The starting design was an 86-residue minibinder that laid its first and third helices against a phage-related protein from Lactobacillaceae.

Target sequence: MSNKQKMVVAYPAIFTPEENGGYLIEFPDIQGAFTGINNDDLGYGMEMASEVLGLTVADYLESGDDLSKPTAVNKVKHKEGSFVTLVSTDVSKYLDNQKLVKKTLTIPKWANQKAIKENINFSALLTKAILDYN

Starting binder: MSDRYERVIGPQIEVAERKMKKLEKIENLSEEDREEFKEIKEEFDEVVEKYRSLEESGDFNDSDFRNLLRALRFLMTELLEILKKN

Structure prediction before any mutation:
């Protein structure tokens, strides 16, 4: 399997209107993850949110820092006038692919046979499971 | 892909500047918060100088970018904590 592994994550973001127009965009679960836009172009705001999310999550993963699990979007506390939306990104776009390591593992025969039959990429599956691990 | 450094760090600097201006308008900050804000502003100015230097040279590498991103994340966290208290 030579395809680049997708590592899609999703976190809630809070969009807060600013006095002079635009929005502050913050991720409550990721300390200091933020960006902003100077106008009401929410499509651009979503793009900016996705970019900063991907870069920030990639930095957390590569540094070994703890990454909080996402809060459910309907449980995010926010002030009146702001809104919460779900932002997703493919973190694999922001990771350094040259820092790969090899791991030798033993799995039950039945699991190996199922993986071969279903054409499972072992590295991709393991990496995604680790990313999602609580 | 566009120059992702400008698409992320530039807007982050603008957001931090707006929040610092908001904090400057707060009368009666405690002496402790005022001293912390002064330190945040000094570190922020260093981050901006470093960013501008790299932008002028046109020679950004991943390590420089990550260091600026981490610095801005730390500074914004501290800045917002002061604003939340006031």
């Amino acid at each position: 399997m030579s395809n680049k592994q997708k590592m899609v994550v999703a976190y809630p973001a809070i969009f807060t209107p600013e006095e002079n127009g635009g929005y502050l965009i913050e991720f409550p679960d990721i300390q200091g993850a933020f960006t902003g836009i100077n106008n009401d172009d929410l499509g651009y705001g979503m793009e900016m949110a996705s970019e900063v999310l991907g870069l920030t999550v990639a930095d957390y993963l590569e540094s070994g820092d703890d990454l909080s699990k996402p809060t459910a979007v309907n449980k995010v506390k926010h002030k009146e006038g702001s809104f919460v939306t779900l932002v997703s990104t493919d973190v694999s776009k922001y990771l350094d692919n040259q820092k790969l390591v090899k791991k030798t593992l033993t799995i039950p025969k039945w699991a190996n046979q199922k993986a071969i039959k279903e054409n499972i990429n072992f590295s991709a599956l393991l990496t995604k499971a680790i990313l999602d691990y609580n | 892909m566009s120059d992702r450094y400008e698409r992320v760090i530039g807007p982050q600097i603008e957001v931090a500047e707006r929040k610092m201006k908001k904090l400057e308008k707060i009368e009666n900050l405690s002496e402790e918060d005022r001293e912390e804000f002064k330190e945040i502003k000094e570190e922020f100015d260093e981050v901006v100088e470093k960013y501008r230097s790299l932008e002028e040279s046109g020679d950004f590498n991943d390590s420089d970018f990550r260091n600026l991103l981490r610095a801005l994340r730390f500074l914004m966290t501290e800045l917002l904590e002061i604003l939340k208290k006031n």

Binder helix 1 ran from the target helix carrying M48, E51 and L55 across to the strands carrying F34, L24 and E18. Helix 3 also reached target L55 and F34, and pointed its arginines at target D59 and E62. Every structure and binding outcome here is a computational prediction, not a measured result. Each mutant was compared with the parent sequence, meaning the best design up to that point.

The first mutant combined R66→E and R73→E in helix 3. R66 had formed a salt bridge with target E62, while R73 had paired with target D59 and lain against Q31, G32 and Y60. The model suggested that the pair left affinity far lower than before. No reliable bound arrangement emerged. Acids facing an acidic patch probably caused repulsion, though neither substitution was tested alone.

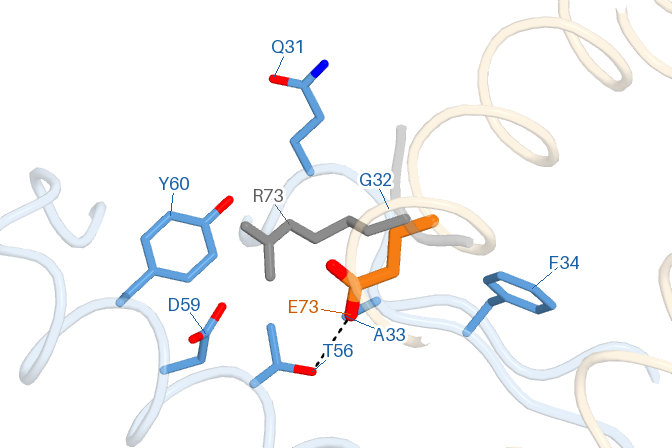
R73→E near target D59 and Y60, with the old side chain gray, the new one orange and target residues blue. The close-ups each come from a single predicted structure, whose polar contacts are dashed; only those that persist from model to model count as bonds in the text.

V15→H changed a helix 1 valine that had rested on target F34. Predicted engagement of the target waned, and the binder could not be placed with confidence. A larger, more polar ring may have fitted poorly against the target's strands.

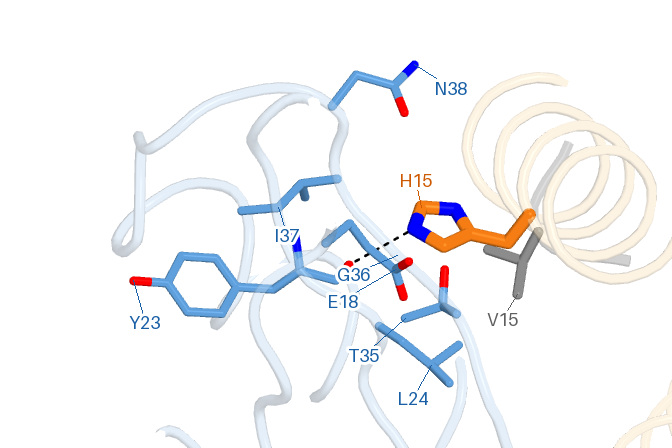
V15→H beside target L24, T35 and G36.

R70→V replaced a helix 3 arginine that had lain along target D59 and formed a salt bridge with it. This mutant was expected to bind less avidly than the parent sequence. Its placement was uncertain, but valine could not have kept the charge pair.

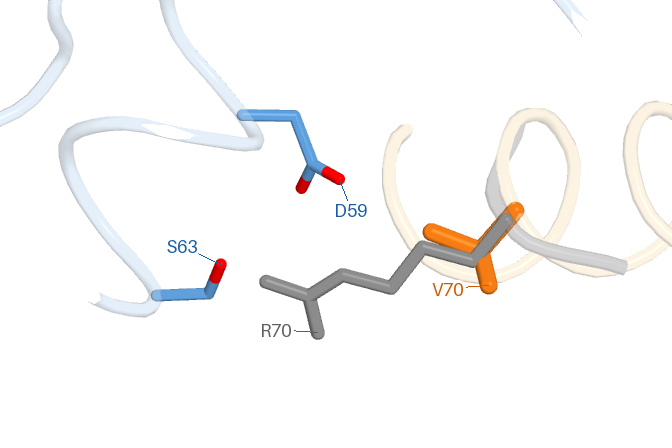
R70→V with target D59 and S63.

R70→Q put glutamine at the same position, opposite target D59. The model suggested that this left affinity much lower, again without a dependable complex. Both replacements pointed to a need for the positive charge, although the contacts did not explain why glutamine fared worse than valine.

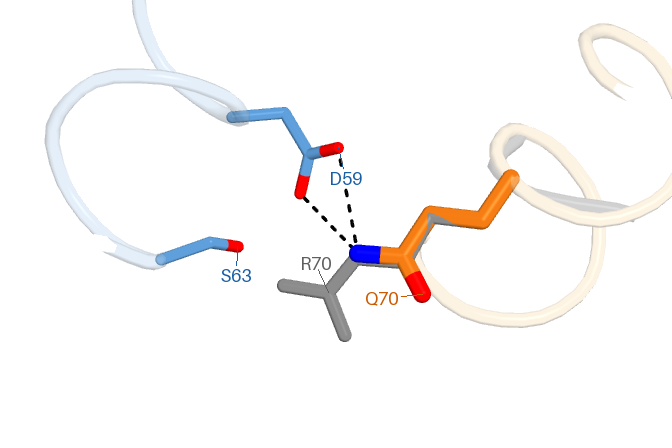
R70→Q with target D59 and S63.

Q12→R altered a helix 1 glutamine that had both touched target F34 and hydrogen-bonded to its backbone. Modelled engagement weakened, and no convincing docked structure resulted. Arginine can donate hydrogen bonds too, but it was perhaps too long to reproduce this one.

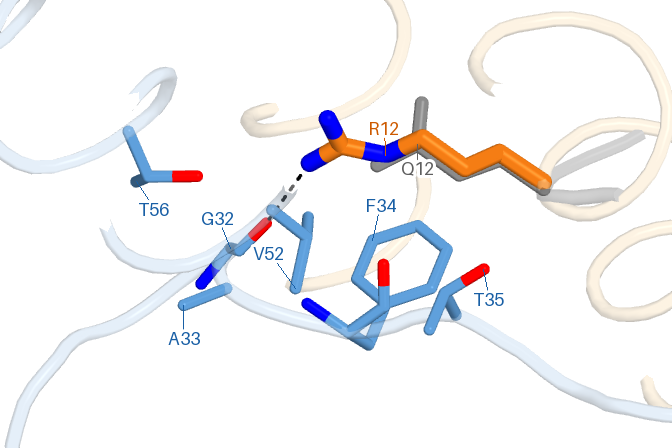
Q12→R near target A33, F34 and T35.

L69→F enlarged a helix 3 residue that had sat against target L55. The mutant was predicted to bind more avidly than the parent sequence. F69 kept target L55 and also reached T56, so the ring probably covered more of the target helix. This mutant became the parent sequence.

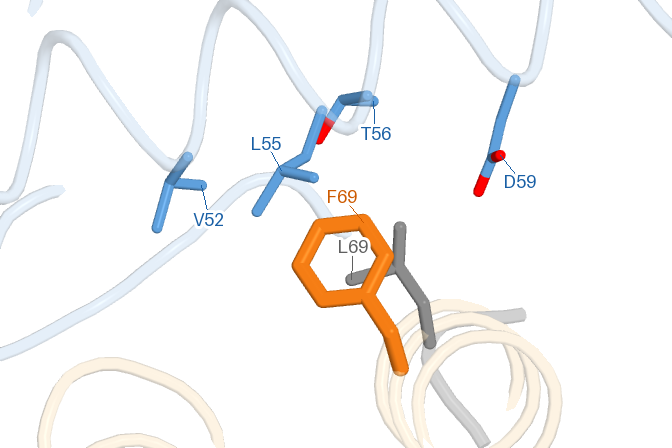
L69→F against target V52, L55, T56 and D59.

Q12→F put an aromatic ring in place of the glutamine bonded to the backbone of target F34. The model suggested that affinity fell. F12 still touched target F34, and binder L80 now did too, but the hydrogen bond was gone. Binder V15 also lost target F34, and F69 lost target T56. Together with the arginine result, this implied that glutamine's size and amide group suited the site.

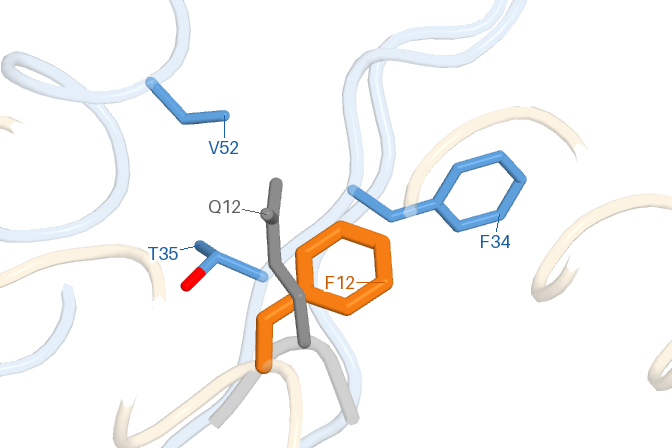
Q12→F beside target F34, T35 and V52.

D62→L removed a helix 3 acid that had been close to the similarly charged target D96. Predicted engagement persisted essentially unchanged, and the substitution was not kept. L62 only grazed target D96, so any repulsion it relieved was probably minor.

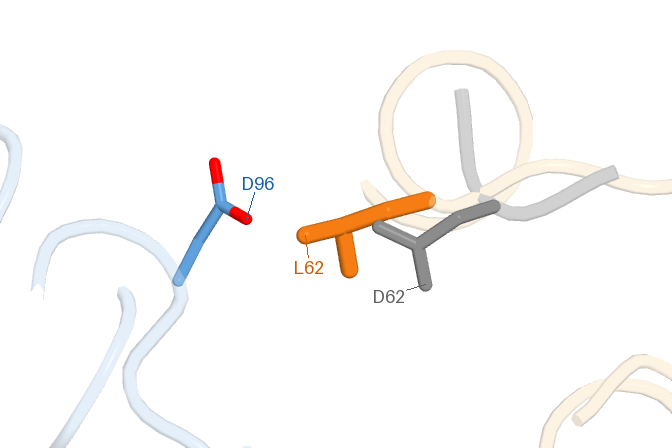
D62→L near target D96.

V8→T introduced a hydroxyl where helix 1 had met target E51, V52 and L55. The mutant was expected to bind about as well as the parent sequence, which stayed in place. T8 retained target V52 and L55, presumably because threonine has nearly the shape of valine.

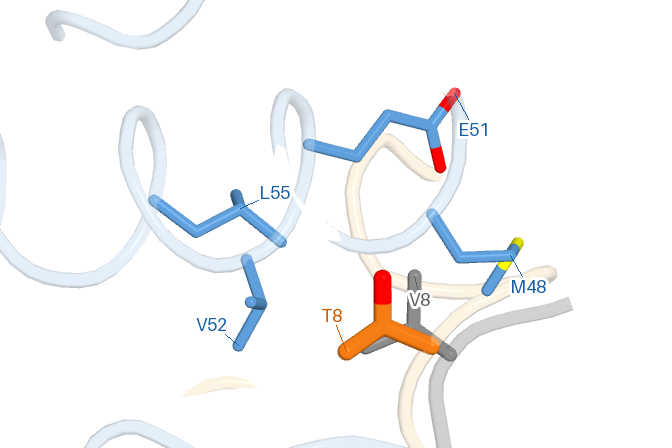
V8→T among target M48, E51, V52 and L55.

L80→V shortened a helix 3 residue that had only brushed target E26. The model suggested that affinity stayed about where it was, so leucine remained. V80 made no consistent contact, and there had apparently been little to lose.

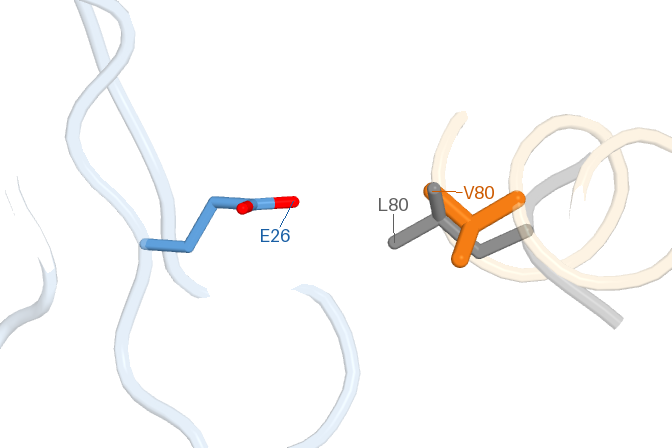
L80→V near target E26.

L72→A trimmed a helix 3 leucine that had made marginal contact with target F34. Computed engagement waned. A72 had no stable contact with the target, but so small a loss hardly explained the result. Leucine may also have supported the binder's own helix packing.

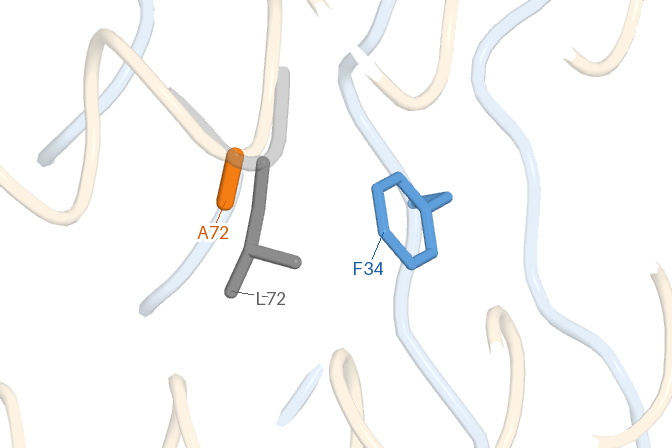
L72→A near target F34.

R73→L replaced the arginine that had bridged to target D59 and leaned on G32 and Y60. The mutant was predicted to bind far less avidly than the parent sequence. L73 touched target F34 instead, a hydrophobic contact that apparently could not replace arginine's reach and charge.

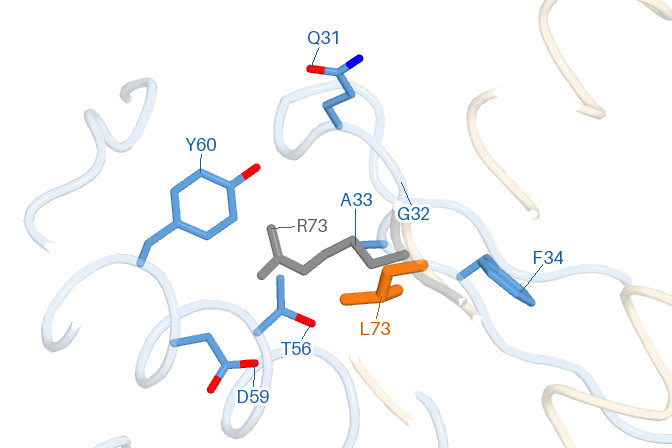
R73→L among target G32, F34, D59 and Y60.

E14→M changed a helix 1 glutamate that had hydrogen-bonded to target N38. The model suggested that affinity was roughly unaltered, and the substitution was dropped. M14 lay against target G36 and N38, perhaps trading the hydrogen bond for packing of similar value.

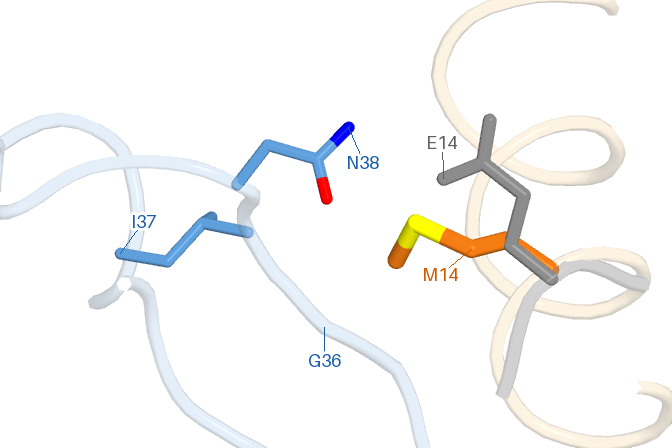
E14→M beside target G36, I37 and N38.

E14→D and R66→K came together in the next mutant. In the parent sequence, E14 had bonded to target N38, and R66 had formed salt bridges with target D59 and E62. Predicted engagement intensified, and both substitutions were carried forward. D14 scarcely reached target N38, while K66 paired with target E62 and D96. Lysine may have been better placed among those acids, but the gain could not be assigned to either substitution alone.

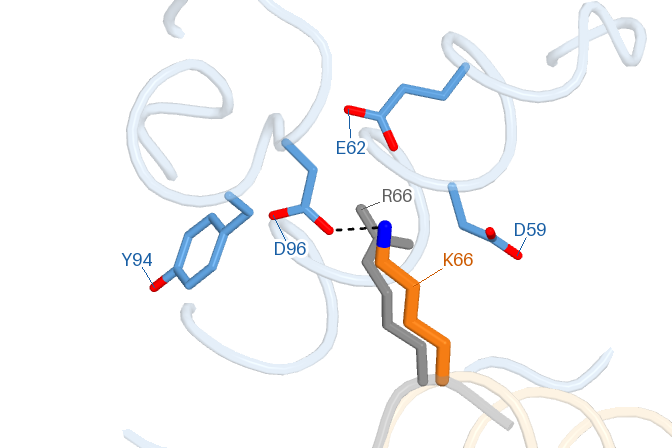
R66→K among target D59, E62, Y94 and D96.

K19→E reversed the charge of a helix 1 lysine that had formed a salt bridge with target E18. The mutant was expected to bind more avidly than the parent sequence, and took its place. Binder E19 rested on target L24, despite lying near the like charge of target E18. Elsewhere, binder R18 gained a hydrogen bond to the backbone of target I37, and binder L72 settled onto target F34. The local charges did not explain the gain, but a small shift in seating may have outweighed the repulsion.

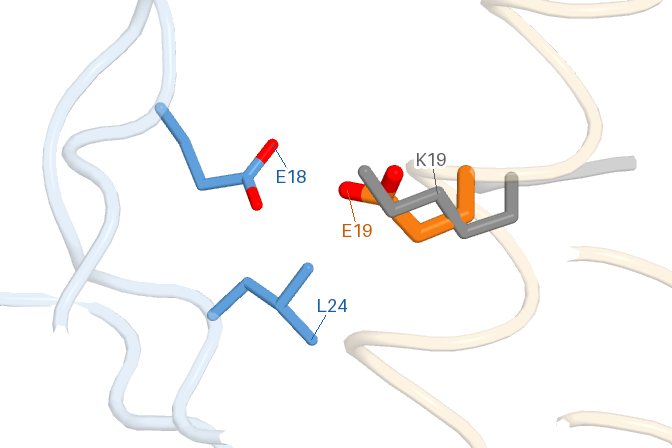
K19→E beside target E18 and L24.

R4→K changed a residue near the start of helix 1 that had lightly touched target E51 and L55. The model suggested that affinity remained much as before, so arginine stayed. K4 made no lasting contact, consistent with a peripheral position.

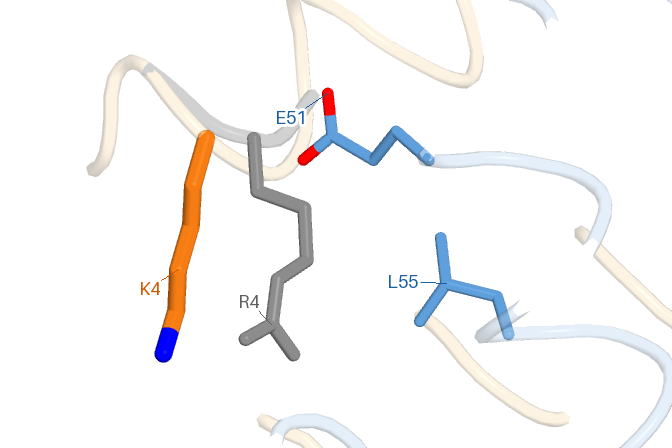
R4→K near target E51 and L55.

L80→M replaced the helix 3 leucine that by then skimmed target L24 and E26. Modelled engagement held about steady, and the substitution was not adopted. M80 only grazed target E26. As with valine, this position seemed to contribute little.

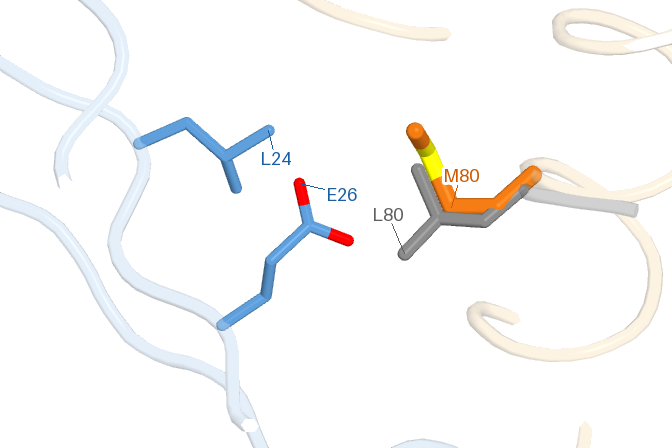
L80→M near target L24 and E26.

The best design overall carried E14→D, K19→E, R66→K and L69→F. It was predicted to bind far better than the starting design, with a confidently modelled interface.

Final binder: MSDRYERVIGPQIDVAEREMKKLEKIENLSEEDREEFKEIKEEFDEVVEKYRSLEESGDFNDSDFKNLFRALRFLMTELLEILKKN

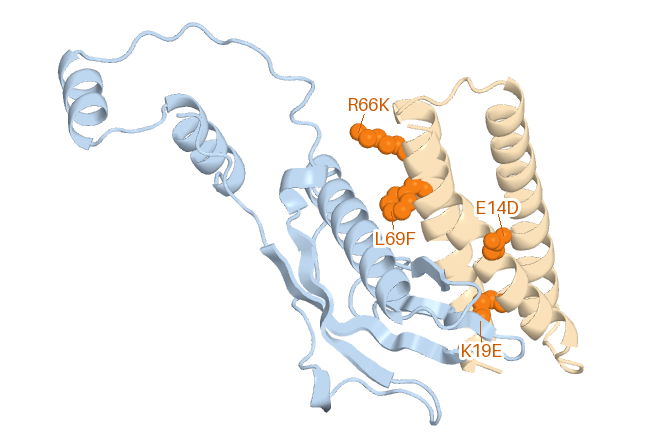
The final complex, with the target pale blue, the binder pale orange and side chains that differ from the start shown as orange spheres.

For this target, the predictions favored positive charge on binder helix 3, with arginines at 70 and 73 facing target D59 and a basic residue at 66 facing target E62. Lysine at 66 was favored in combination with aspartate at 14. The predictions also preferred phenylalanine to leucine at 69, over target L55 and T56, and leucine to alanine at 72, beside target F34. On helix 1 they favored glutamine at 12 for the backbone of target F34, a compact hydrophobic residue at 15, and glutamate at 19, with binder R18 and K22 pairing with target E18. Binder positions 4, 8, 62 and 80 tolerated what was tried. The changes to avoid, by these predictions, were removing the positive charges facing target D59, putting bulkier residues at 12 or 15, and cutting back the side chain at 72.